# Side-chain substitutions in a minibinder against a TetR-type regulator

The target is the transcriptional regulator TetR C-terminal Proteobacteria type domain-containing protein from Actinomycetes.

Target sequence, possibly a single domain of the protein: MDLPEDLVAFSRDRVAAVAEFPDHFALVRTLEAEVTRIPPPVLEEWLAAGPQSAHRRLAPYLQRIADRGLLAFDDAEQAADHFNLLTITPVLQRSFYGVIPLPQAAADQIIVSGVRAFLRLYGA

Starting minibinder: EKEEYKYYSDIRHRAFEAMAKKASPEEFRAVYLAYANYLIRSGVVDAAGEARLNAVDPNDPDYAQKAFKLLLEILDELH

Co-folded model of the target and the binder:
């Protein structure tokens, strides 16, 4: 296992989903653009269905890496949330969820920087 | 791939259900029109899909719910 490269590859796959599922990320943008017109209970359900459920795949993966002694954290779901915020989220924000695609090199630079930051926080 | 599409499709259907239960007709319509218009203009929904959406009667009291449900069916057919 090459942990930095494996985490970069994971993030690249998640970012590639924007181009593969433009209908989903258009919904993300629509909800954000209309947020003042959306009742709070709907926004809560959206958060539960999307962002909170995304941790389900990542948190167990990070926990397995920690069990091998390569990461250390008290809360795998929080570590997953931080990982997403450091790697995937900045790429999505800068590309407006696919409206302005980033060149591969620019997306990779953001992801690599985020993985390095994550490993400074959680690396064992 | 199938699991990832199902994941995103489930999220869209849950958003639809939450809107159907908890939003006013005006709020629901606004979200639907913004979403559908973007998908049509970007080509994600093609001319056949647009024609299906336009067949829903805009004067139907349940227009936005029927149109949004049909939109989700069209998107699921693409994958």
């Amino acid at each position: 296992m090459d942990l930095p490269e494996d985490l970069v590859a994971f993030s690249r796959d998640r970012v590639a989903a924007v181009a593969e599922f433009p209908d989903h990320f258009a919904l993300v943008r629509t909800l954000e653009a209309e947020v003042t017109r959306i009742p709070p209970p709907v926004l809560e359900e959206w958060l539960a269905a999307g962002p909170q459920s995304a941790h389900r795949r990542l948190a167990p993966y990070l926990q397995r890496i920690a069990d091998r002694g390569l990461l250390a954290f008290d809360d795998a779901e929080q570590a997953a949330d931080h990982f997403n915020l450091l790697t995937i989220t900045p790429v999505l924000q800068r590309s407006f969820y696919g409206v302005i695609p980033l060149p591969q090199a620019a997306a990779d630079q953001i992801i690599v920087s985020g993985v390095r930051a994550f490993l400074r926080l959680y690396g064992a | 791939e199938k699991e990832e599409y199902k994941y995103y499709s489930d999220i869209r259907h849950r958003a639809f259900e939450a809107m159907a239960k908890k939003a006013s007709p005006e709020e629901f319509r606004a979200v639907y029109l913004a979403y559908a218009n973007y998908l049509i203009r970007s080509g994600v929904v093609d001319a056949a899909g647009e024609a299906r959406l336009n067949a829903v009667d805009p004067n139907d009291p349940d227009y936005a719910q029927k149109a949004f449900k049909l939109l989700l069916e069209i998107l699921d057919e693409l994958h």

All structures and outcomes described here are computed predictions, and none has been tested by experiment.

## Helix 1 and its partners

Round 1 changes arginine 14 to alanine in the binder's first helix. Given this substitution, the model expects binding about equal to that of the starting design, which serves as the baseline.

Binder Arg14 rests against target Ala49, which alanine only grazes. Elsewhere, binder Phe16 and Met19 gain contacts with target Leu27 and Leu31, binder Arg12 loses its salt bridge to target Asp23, and binder Tyr38 leaves target Arg29 to hydrogen-bond with that aspartate. The long side chain appears dispensable, but removing it brings no advantage, so Arg14 stays.

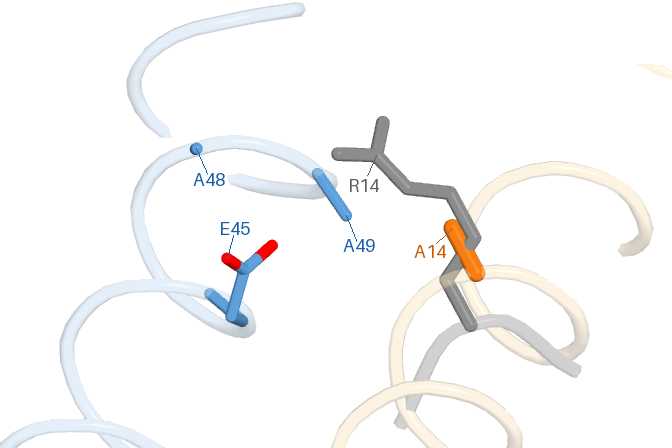
Binder arginine 14 (gray) to alanine (orange), with target Glu45, Ala48 and Ala49 in blue. Each close-up shows one of several predicted models, with close polar atoms joined by dashes; some don't hold up in repeat predictions, and the text doesn't count them.

In round 2, the variant taking binder tyrosine 5 to leucine shows poorer predicted binding. Tyr5 lies against target Phe21, pairing two aromatic rings. With leucine, the model cannot place the binder reliably, so there are no new contacts to interpret. Leucine is hydrophobic but branched, and a flat ring may suit this position better. The baseline keeps Tyr5.

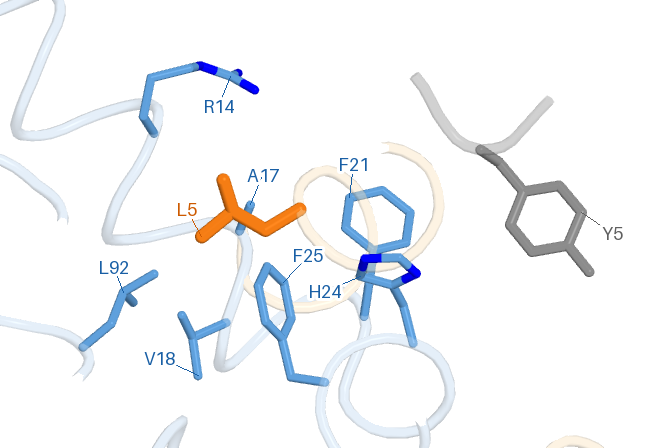
Binder tyrosine 5 to leucine, overlaid on the baseline pose, with target Phe21 and neighbors including Ala17, His24 and Phe25.

## Helix 2 and the loop before it

Round 3 changes binder tyrosine 35 to valine, and predicted engagement of the target wanes. From helix 2, Tyr35 hydrogen-bonds to the backbone of target Asp23 and lies across target Ala26, Leu27 and Thr30. The variant has no dependable bound arrangement. Valine has neither the reach nor the hydroxyl of tyrosine, so it probably cannot fill either role. Tyr35 is retained.

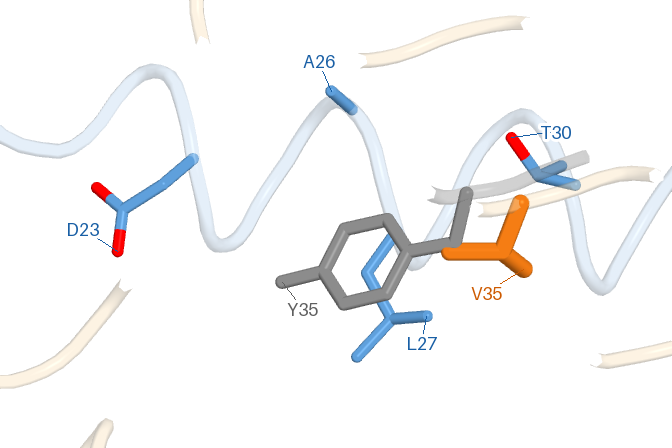
Binder tyrosine 35 to valine, beside target Asp23, Ala26, Leu27 and Thr30.

Round 4 takes binder alanine 23 to leucine, after which the binder is expected to hold the target more loosely. Ala23 sits in the loop between the first two helices and touches target Pro39. The variant's placement is uncertain, so contacts cannot explain the decline. Extra bulk may be awkward in this particular design, though one result sets no rule for the position. The substitution is dropped.

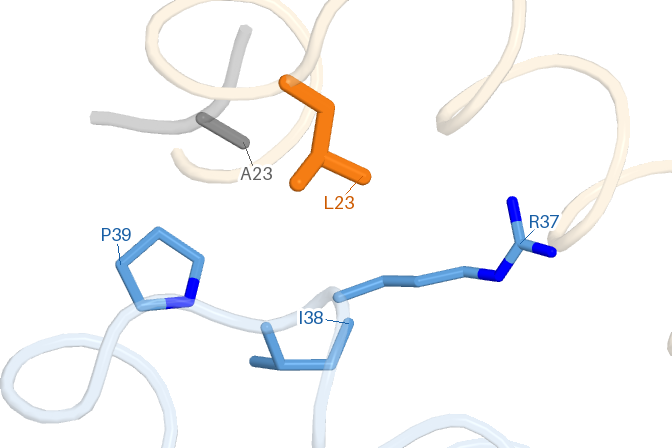
Binder alanine 23 to leucine, near target Arg37, Ile38 and Pro39.

## The target-facing side of helix 1

Round 5 changes binder glutamate 4 to glutamine, and the model expects essentially unaltered binding. Glu4 forms a salt bridge with target Arg14 but also lies near the like charge of target Glu20. Neutral glutamine gives up both the attraction and the repulsion while keeping contact with target Phe21, so the effects may cancel. Some packing also shifts elsewhere, and the baseline keeps Glu4.

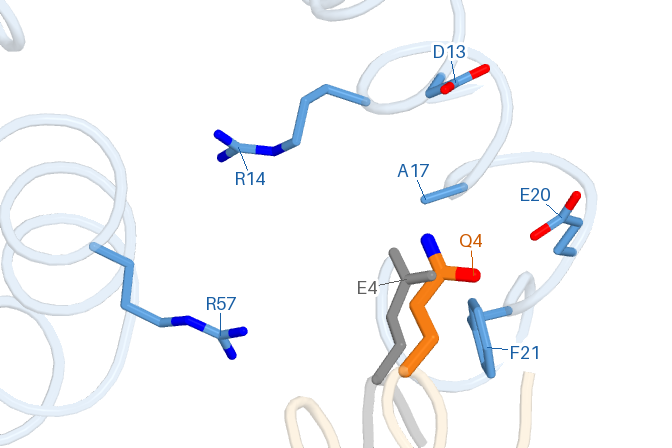
Binder glutamate 4 to glutamine, among target residues including Arg14, Glu20 and Phe21.

The round 6 variant, binder alanine 15 to leucine, shows weaker binding in the prediction. Ala15 only brushes target Leu27 and Trp46, which might suggest room for a larger hydrophobic group. Yet the model finds no convincing way to seat the leucine variant. One possible reading is that the gap is too small for leucine, since light contact need not mean a usable cavity. Ala15 remains.

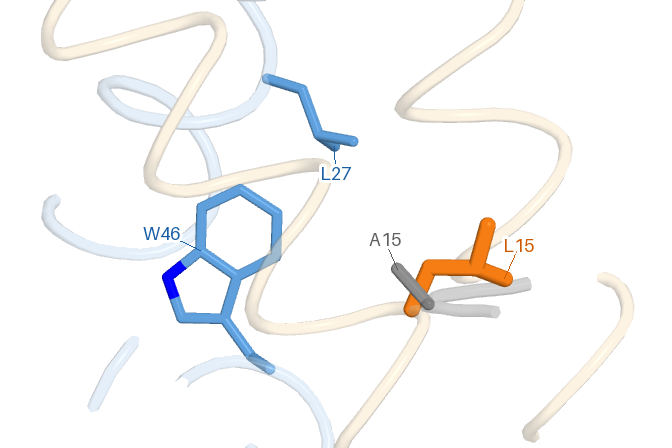
Binder alanine 15 to leucine, overlaid on the baseline pose, with target Leu27 and Trp46.

## Along helix 2

Round 7 changes binder serine 42 to threonine, and modelled engagement of the target intensifies. Neither side chain makes lasting contact with the target, so the interface offers no direct explanation. Threonine keeps the hydroxyl and adds a methyl group, which could affect local packing within the binder, but that is conjecture. The Thr42 design becomes the baseline.

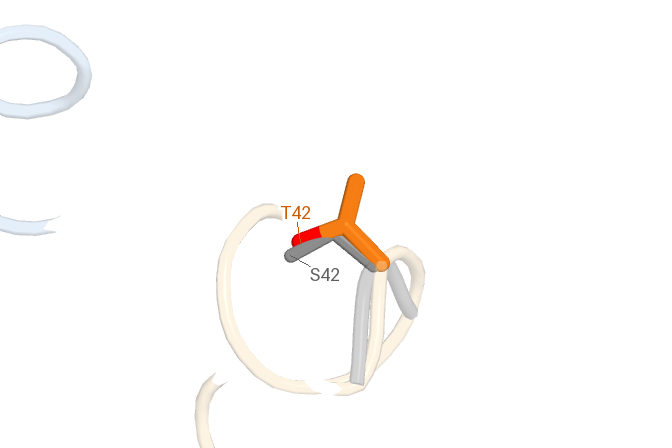
Binder serine 42 to threonine, with no target residue close enough to be drawn.

Round 8 changes binder glutamate 27 to aspartate. With this substitution in place, the binder is predicted to bind more tightly.

Glu27 leans on target Arg37 and Pro39 without forming a salt bridge. Aspartate, shorter by one methylene, lets go of the proline and pairs its charge with the arginine. The shorter side chain plausibly puts the same charge in a better place.

Other shifts may contribute. Binder Tyr7 gains a hydrogen bond to the backbone of target Ala49, and binder Met19 and Val31 reach target Ile38 and Arg37, while binder Ile11 and Ala18 lose touch with target Gly50 and Glu45. Asp27 joins Thr42 in the baseline.

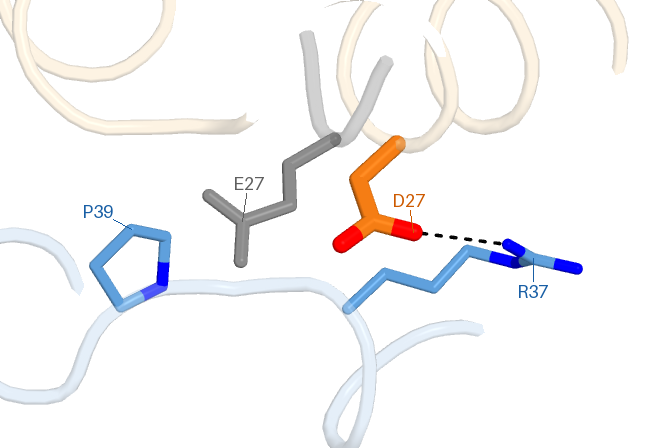
Binder glutamate 27 to aspartate, with target Arg37 and Pro39.

Round 9 changes binder tyrosine 38 to aspartate, for which the model expects greatly improved binding. In the baseline, Tyr38 lies against target Ala26, Arg29 and Val99. Aspartate gives up the valine, keeps the alanine and forms a salt bridge with the arginine. Neighboring binder Leu39 also settles against target Ala26.

The likely lesson is that a complementary charge beside target Arg29 is worth more than the broad surface of a ring. Asp38 is carried forward with Asp27 and Thr42.

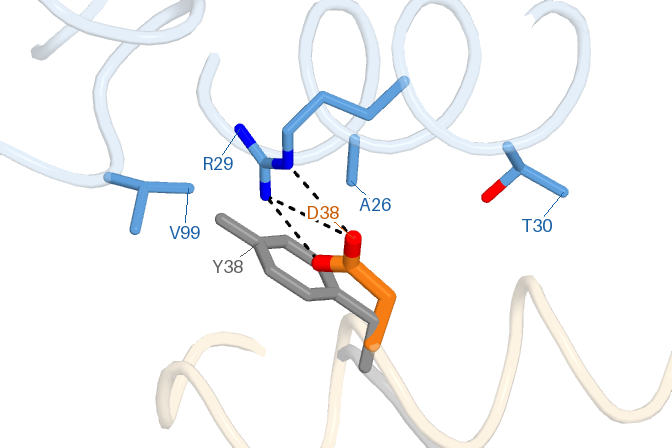
Binder tyrosine 38 to aspartate, with target Ala26, Arg29, Thr30 and Val99.

## Around target Glu34 to Pro39

In round 10, the variant taking binder alanine 23 to methionine shows about the same predicted binding as the baseline. Where alanine touches only target Pro39, methionine also reaches target Arg37 and Ile38. However, binder Met19 leaves target Ile38 and Val42 for target Leu31. Binder Ala15 gains contact with target Trp46, while binder Tyr7 loses its hydrogen bond to target Ala49. The gains and losses seem to balance, and Ala23 stays.

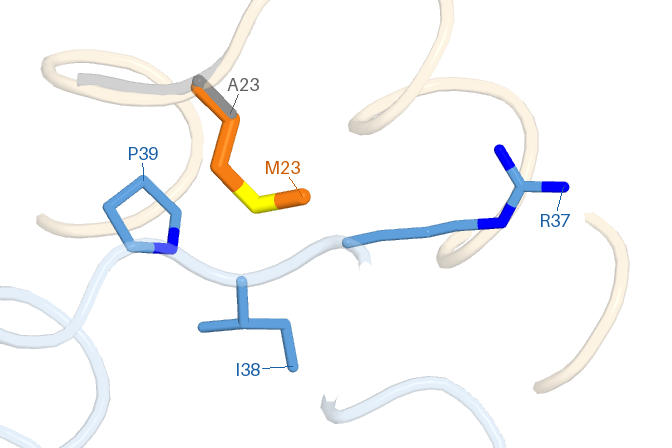
Binder alanine 23 to methionine, beside target Arg37, Ile38 and Pro39.

Round 11 changes binder valine 31 to asparagine, and computed engagement falls sharply. In the current baseline, this helix 2 valine sits against target Glu34. The variant cannot be positioned with confidence. A polar amide needs hydrogen-bond partners when it is shielded from water, and it may find none in a space that suits valine. The baseline keeps Val31.

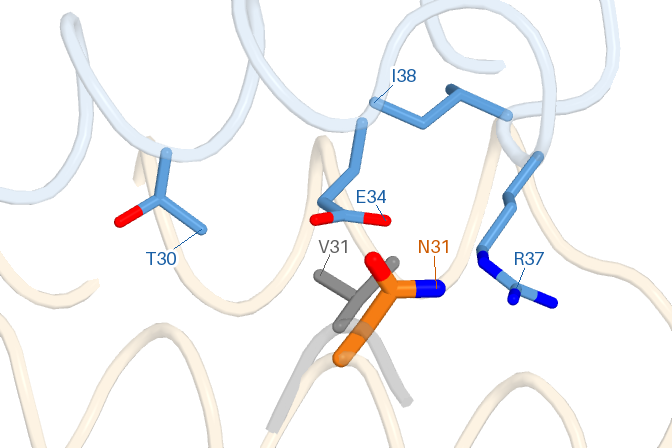
Binder valine 31 to asparagine, overlaid on the baseline pose, with target Thr30, Glu34, Arg37 and Ile38.

Round 12 repeats binder alanine 23 to leucine, now alongside Asp27, Asp38 and Thr42, and the binder is expected to bind much as before. Leucine touches target Ile38 as well as Pro39, while binder Met19 again trades target Ile38 and Val42 for Leu31. The hydrogen bond from binder Tyr7 moves from target Ala49 to Gly50.

The substitution is not kept, but the contrast with round 4 shows that an outcome depends on the surrounding design. The interface may now be better able to absorb the disturbance.

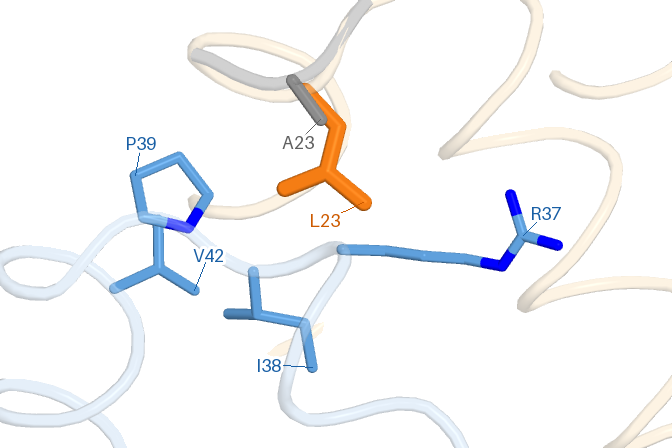
Binder alanine 23 to leucine, with target Arg37, Ile38, Pro39 and Val42.

## Across the two binding helices

Round 13 changes binder tyrosine 7 to asparagine, and the model anticipates little difference in binding. From helix 1, Tyr7 hydrogen-bonds to the backbone of target Ala49 and rests on target Gln52 and Ser53. Asparagine replaces these contacts with a hydrogen bond to target Ser53. A smaller polar group appears sufficient here, but it offers no gain, so Tyr7 remains.

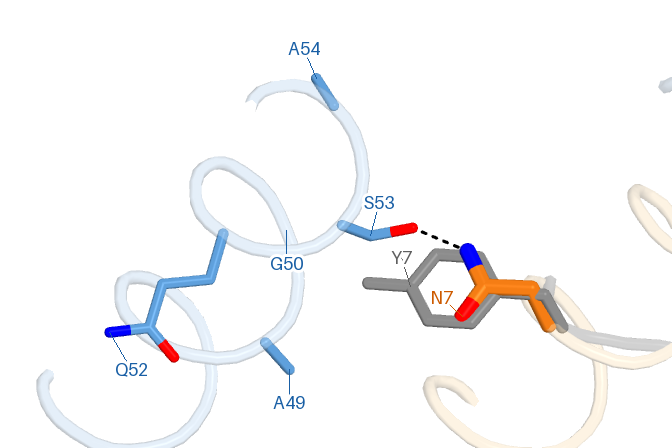
Binder tyrosine 7 to asparagine, with target Ala49, Gly50, Gln52, Ser53 and Ala54.

The round 14 variant, binder valine 31 to serine, shows far poorer predicted binding. Serine loses the packing against target Glu34 and only skims target Thr30. Over on helix 1, the salt bridge between binder Glu4 and target Arg14 disappears too. Both asparagine and serine are costly despite their different sizes, which suggests that the position needs valine's nonpolar surface. Val31 is retained.

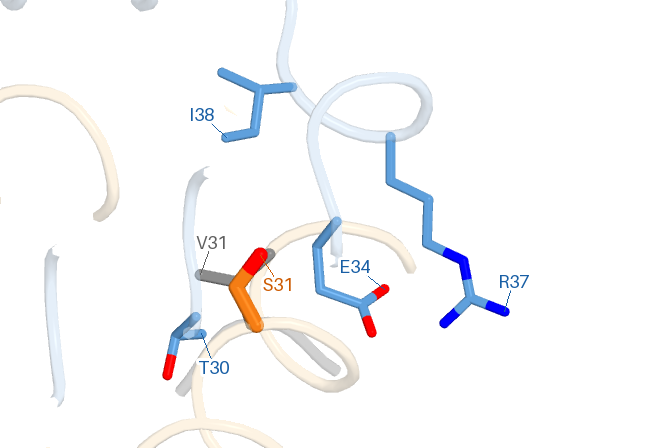
Binder valine 31 to serine, near target Thr30, Glu34, Arg37 and Ile38.

Round 15 changes binder tyrosine 5 to phenylalanine, and predicted engagement holds about steady. The new ring touches target Phe21 more lightly than tyrosine does, and binder Arg12 loses contact with target Leu27. The hydroxyl seems unnecessary. Together with the leucine of round 2, this suggests a preference for an aromatic residue, although close packing on target Phe21 cannot be the whole reason. The baseline keeps Tyr5.

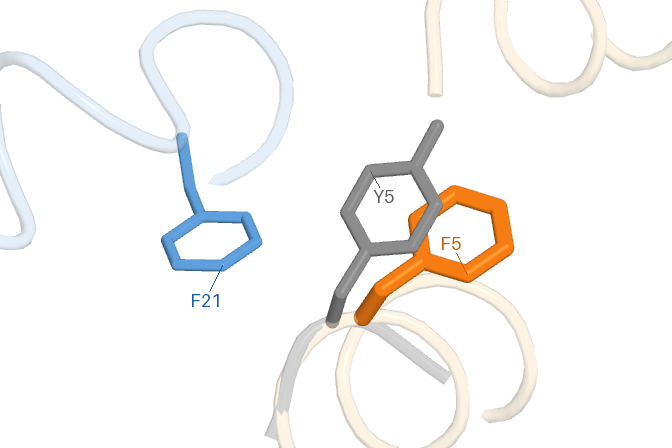
Binder tyrosine 5 to phenylalanine, beside target Phe21.

## The connecting loop and its flanks

Round 16 takes binder alanine 23 to phenylalanine, and the binder is then predicted to bind more loosely. The ring keeps the contact with target Pro39 and extends to target Ile38 and Val42. Binder Met19 loses those same two partners, and binder Lys22 loses target Pro39. Methionine and leucine are tolerated on this baseline, so the rigid ring may simply be harder for its neighbors to accommodate. Ala23 stays.

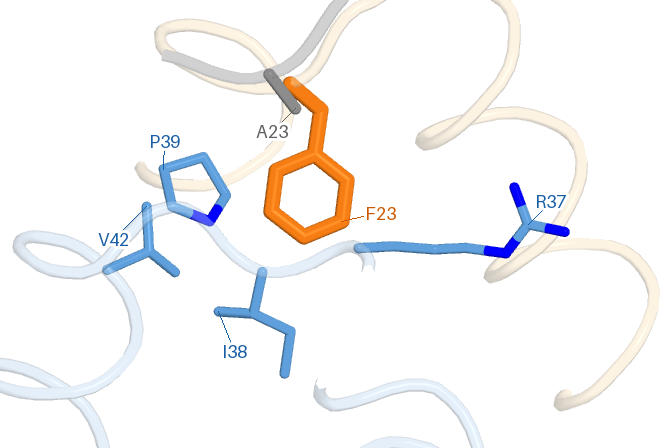
Binder alanine 23 to phenylalanine, with target Arg37, Ile38, Pro39 and Val42.

Given the round 17 substitution, binder lysine 22 to asparagine, the model expects binding to stay roughly level. At the end of helix 1, Lys22 lies along target Pro39, Pro41 and Val42 and forms no salt bridge. Asparagine keeps the prolines but loses the valine, while binder Tyr8 gains contact with target Ser53. Neither lysine's charge nor its full length appears essential, and the baseline is unchanged.

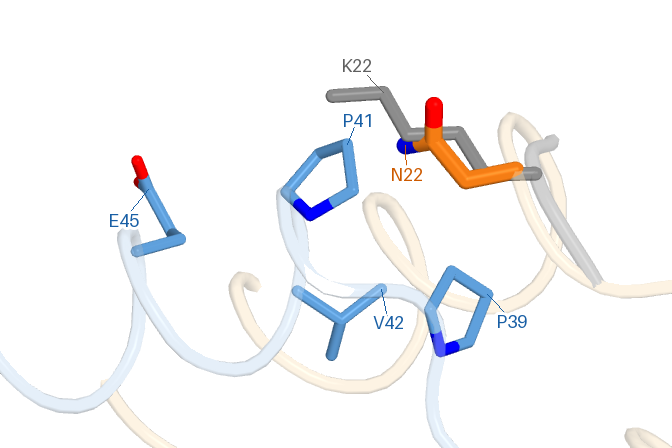
Binder lysine 22 to asparagine, with target Pro39, Pro41, Val42 and Glu45.

In round 18, the variant taking binder alanine 30 to leucine shows essentially unchanged binding in the model. Both residues touch target Arg37 from helix 2. Leucine finds no additional partner, which may be why its extra size brings no benefit. Ala30 is retained.

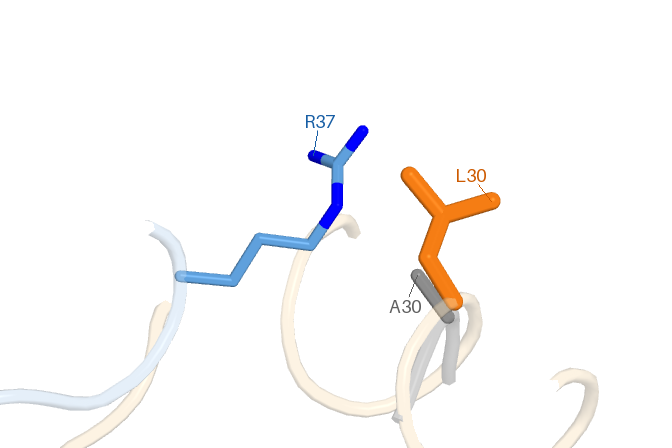
Binder alanine 30 to leucine, beside target Arg37.

## The interface as a whole

The best design of the series carries glutamate 27 to aspartate, tyrosine 38 to aspartate and serine 42 to threonine, all in helix 2. Its predicted binding is far better than that of the starting design, and its interface is modelled with confidence.

Best sequence: EKEEYKYYSDIRHRAFEAMAKKASPEDFRAVYLAYANDLIRTGVVDAAGEARLNAVDPNDPDYAQKAFKLLLEILDELH

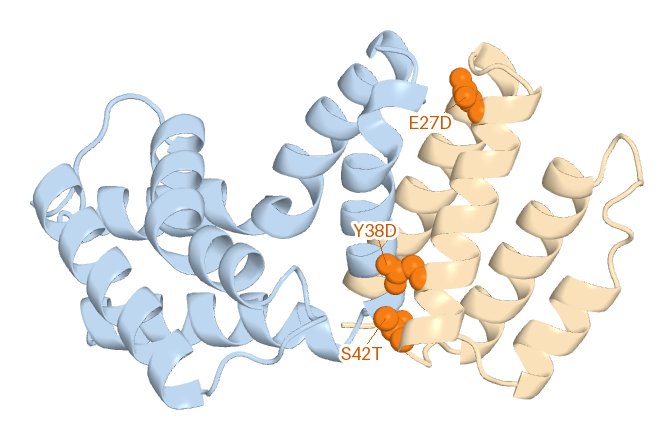
The whole final complex, with the target in pale blue, the binder in pale orange and the substituted side chains Asp27, Asp38 and Thr42 as orange spheres.

Against this target, the predictions favor short acidic side chains facing its arginines: binder Asp38 opposite target Arg29, which gives the largest gain, and binder Asp27 opposite target Arg37. Between them, they favor nonpolar valine at binder position 31 and tyrosine at 35, whose ring and hydroxyl both meet the target. Threonine is preferred to serine at binder position 42, for reasons the contacts do not reveal.

On binder helix 1, the predictions favor an aromatic ring at position 5 and a small residue at 15. Binder Tyr8, Ile11, Arg12 and Met19 also line the interface, but their importance is untested. Binder positions 4, 7, 14, 22 and 30 each accept the one substitution tried, without benefit.

The changes to avoid in the binder, according to the model, are polar residues at 31 above all, along with valine at 35 and leucine at 5 or 15. Alanine is enough at position 23, where larger side chains tend to gain contacts at the expense of binder Met19 and at best leave predicted binding where it is.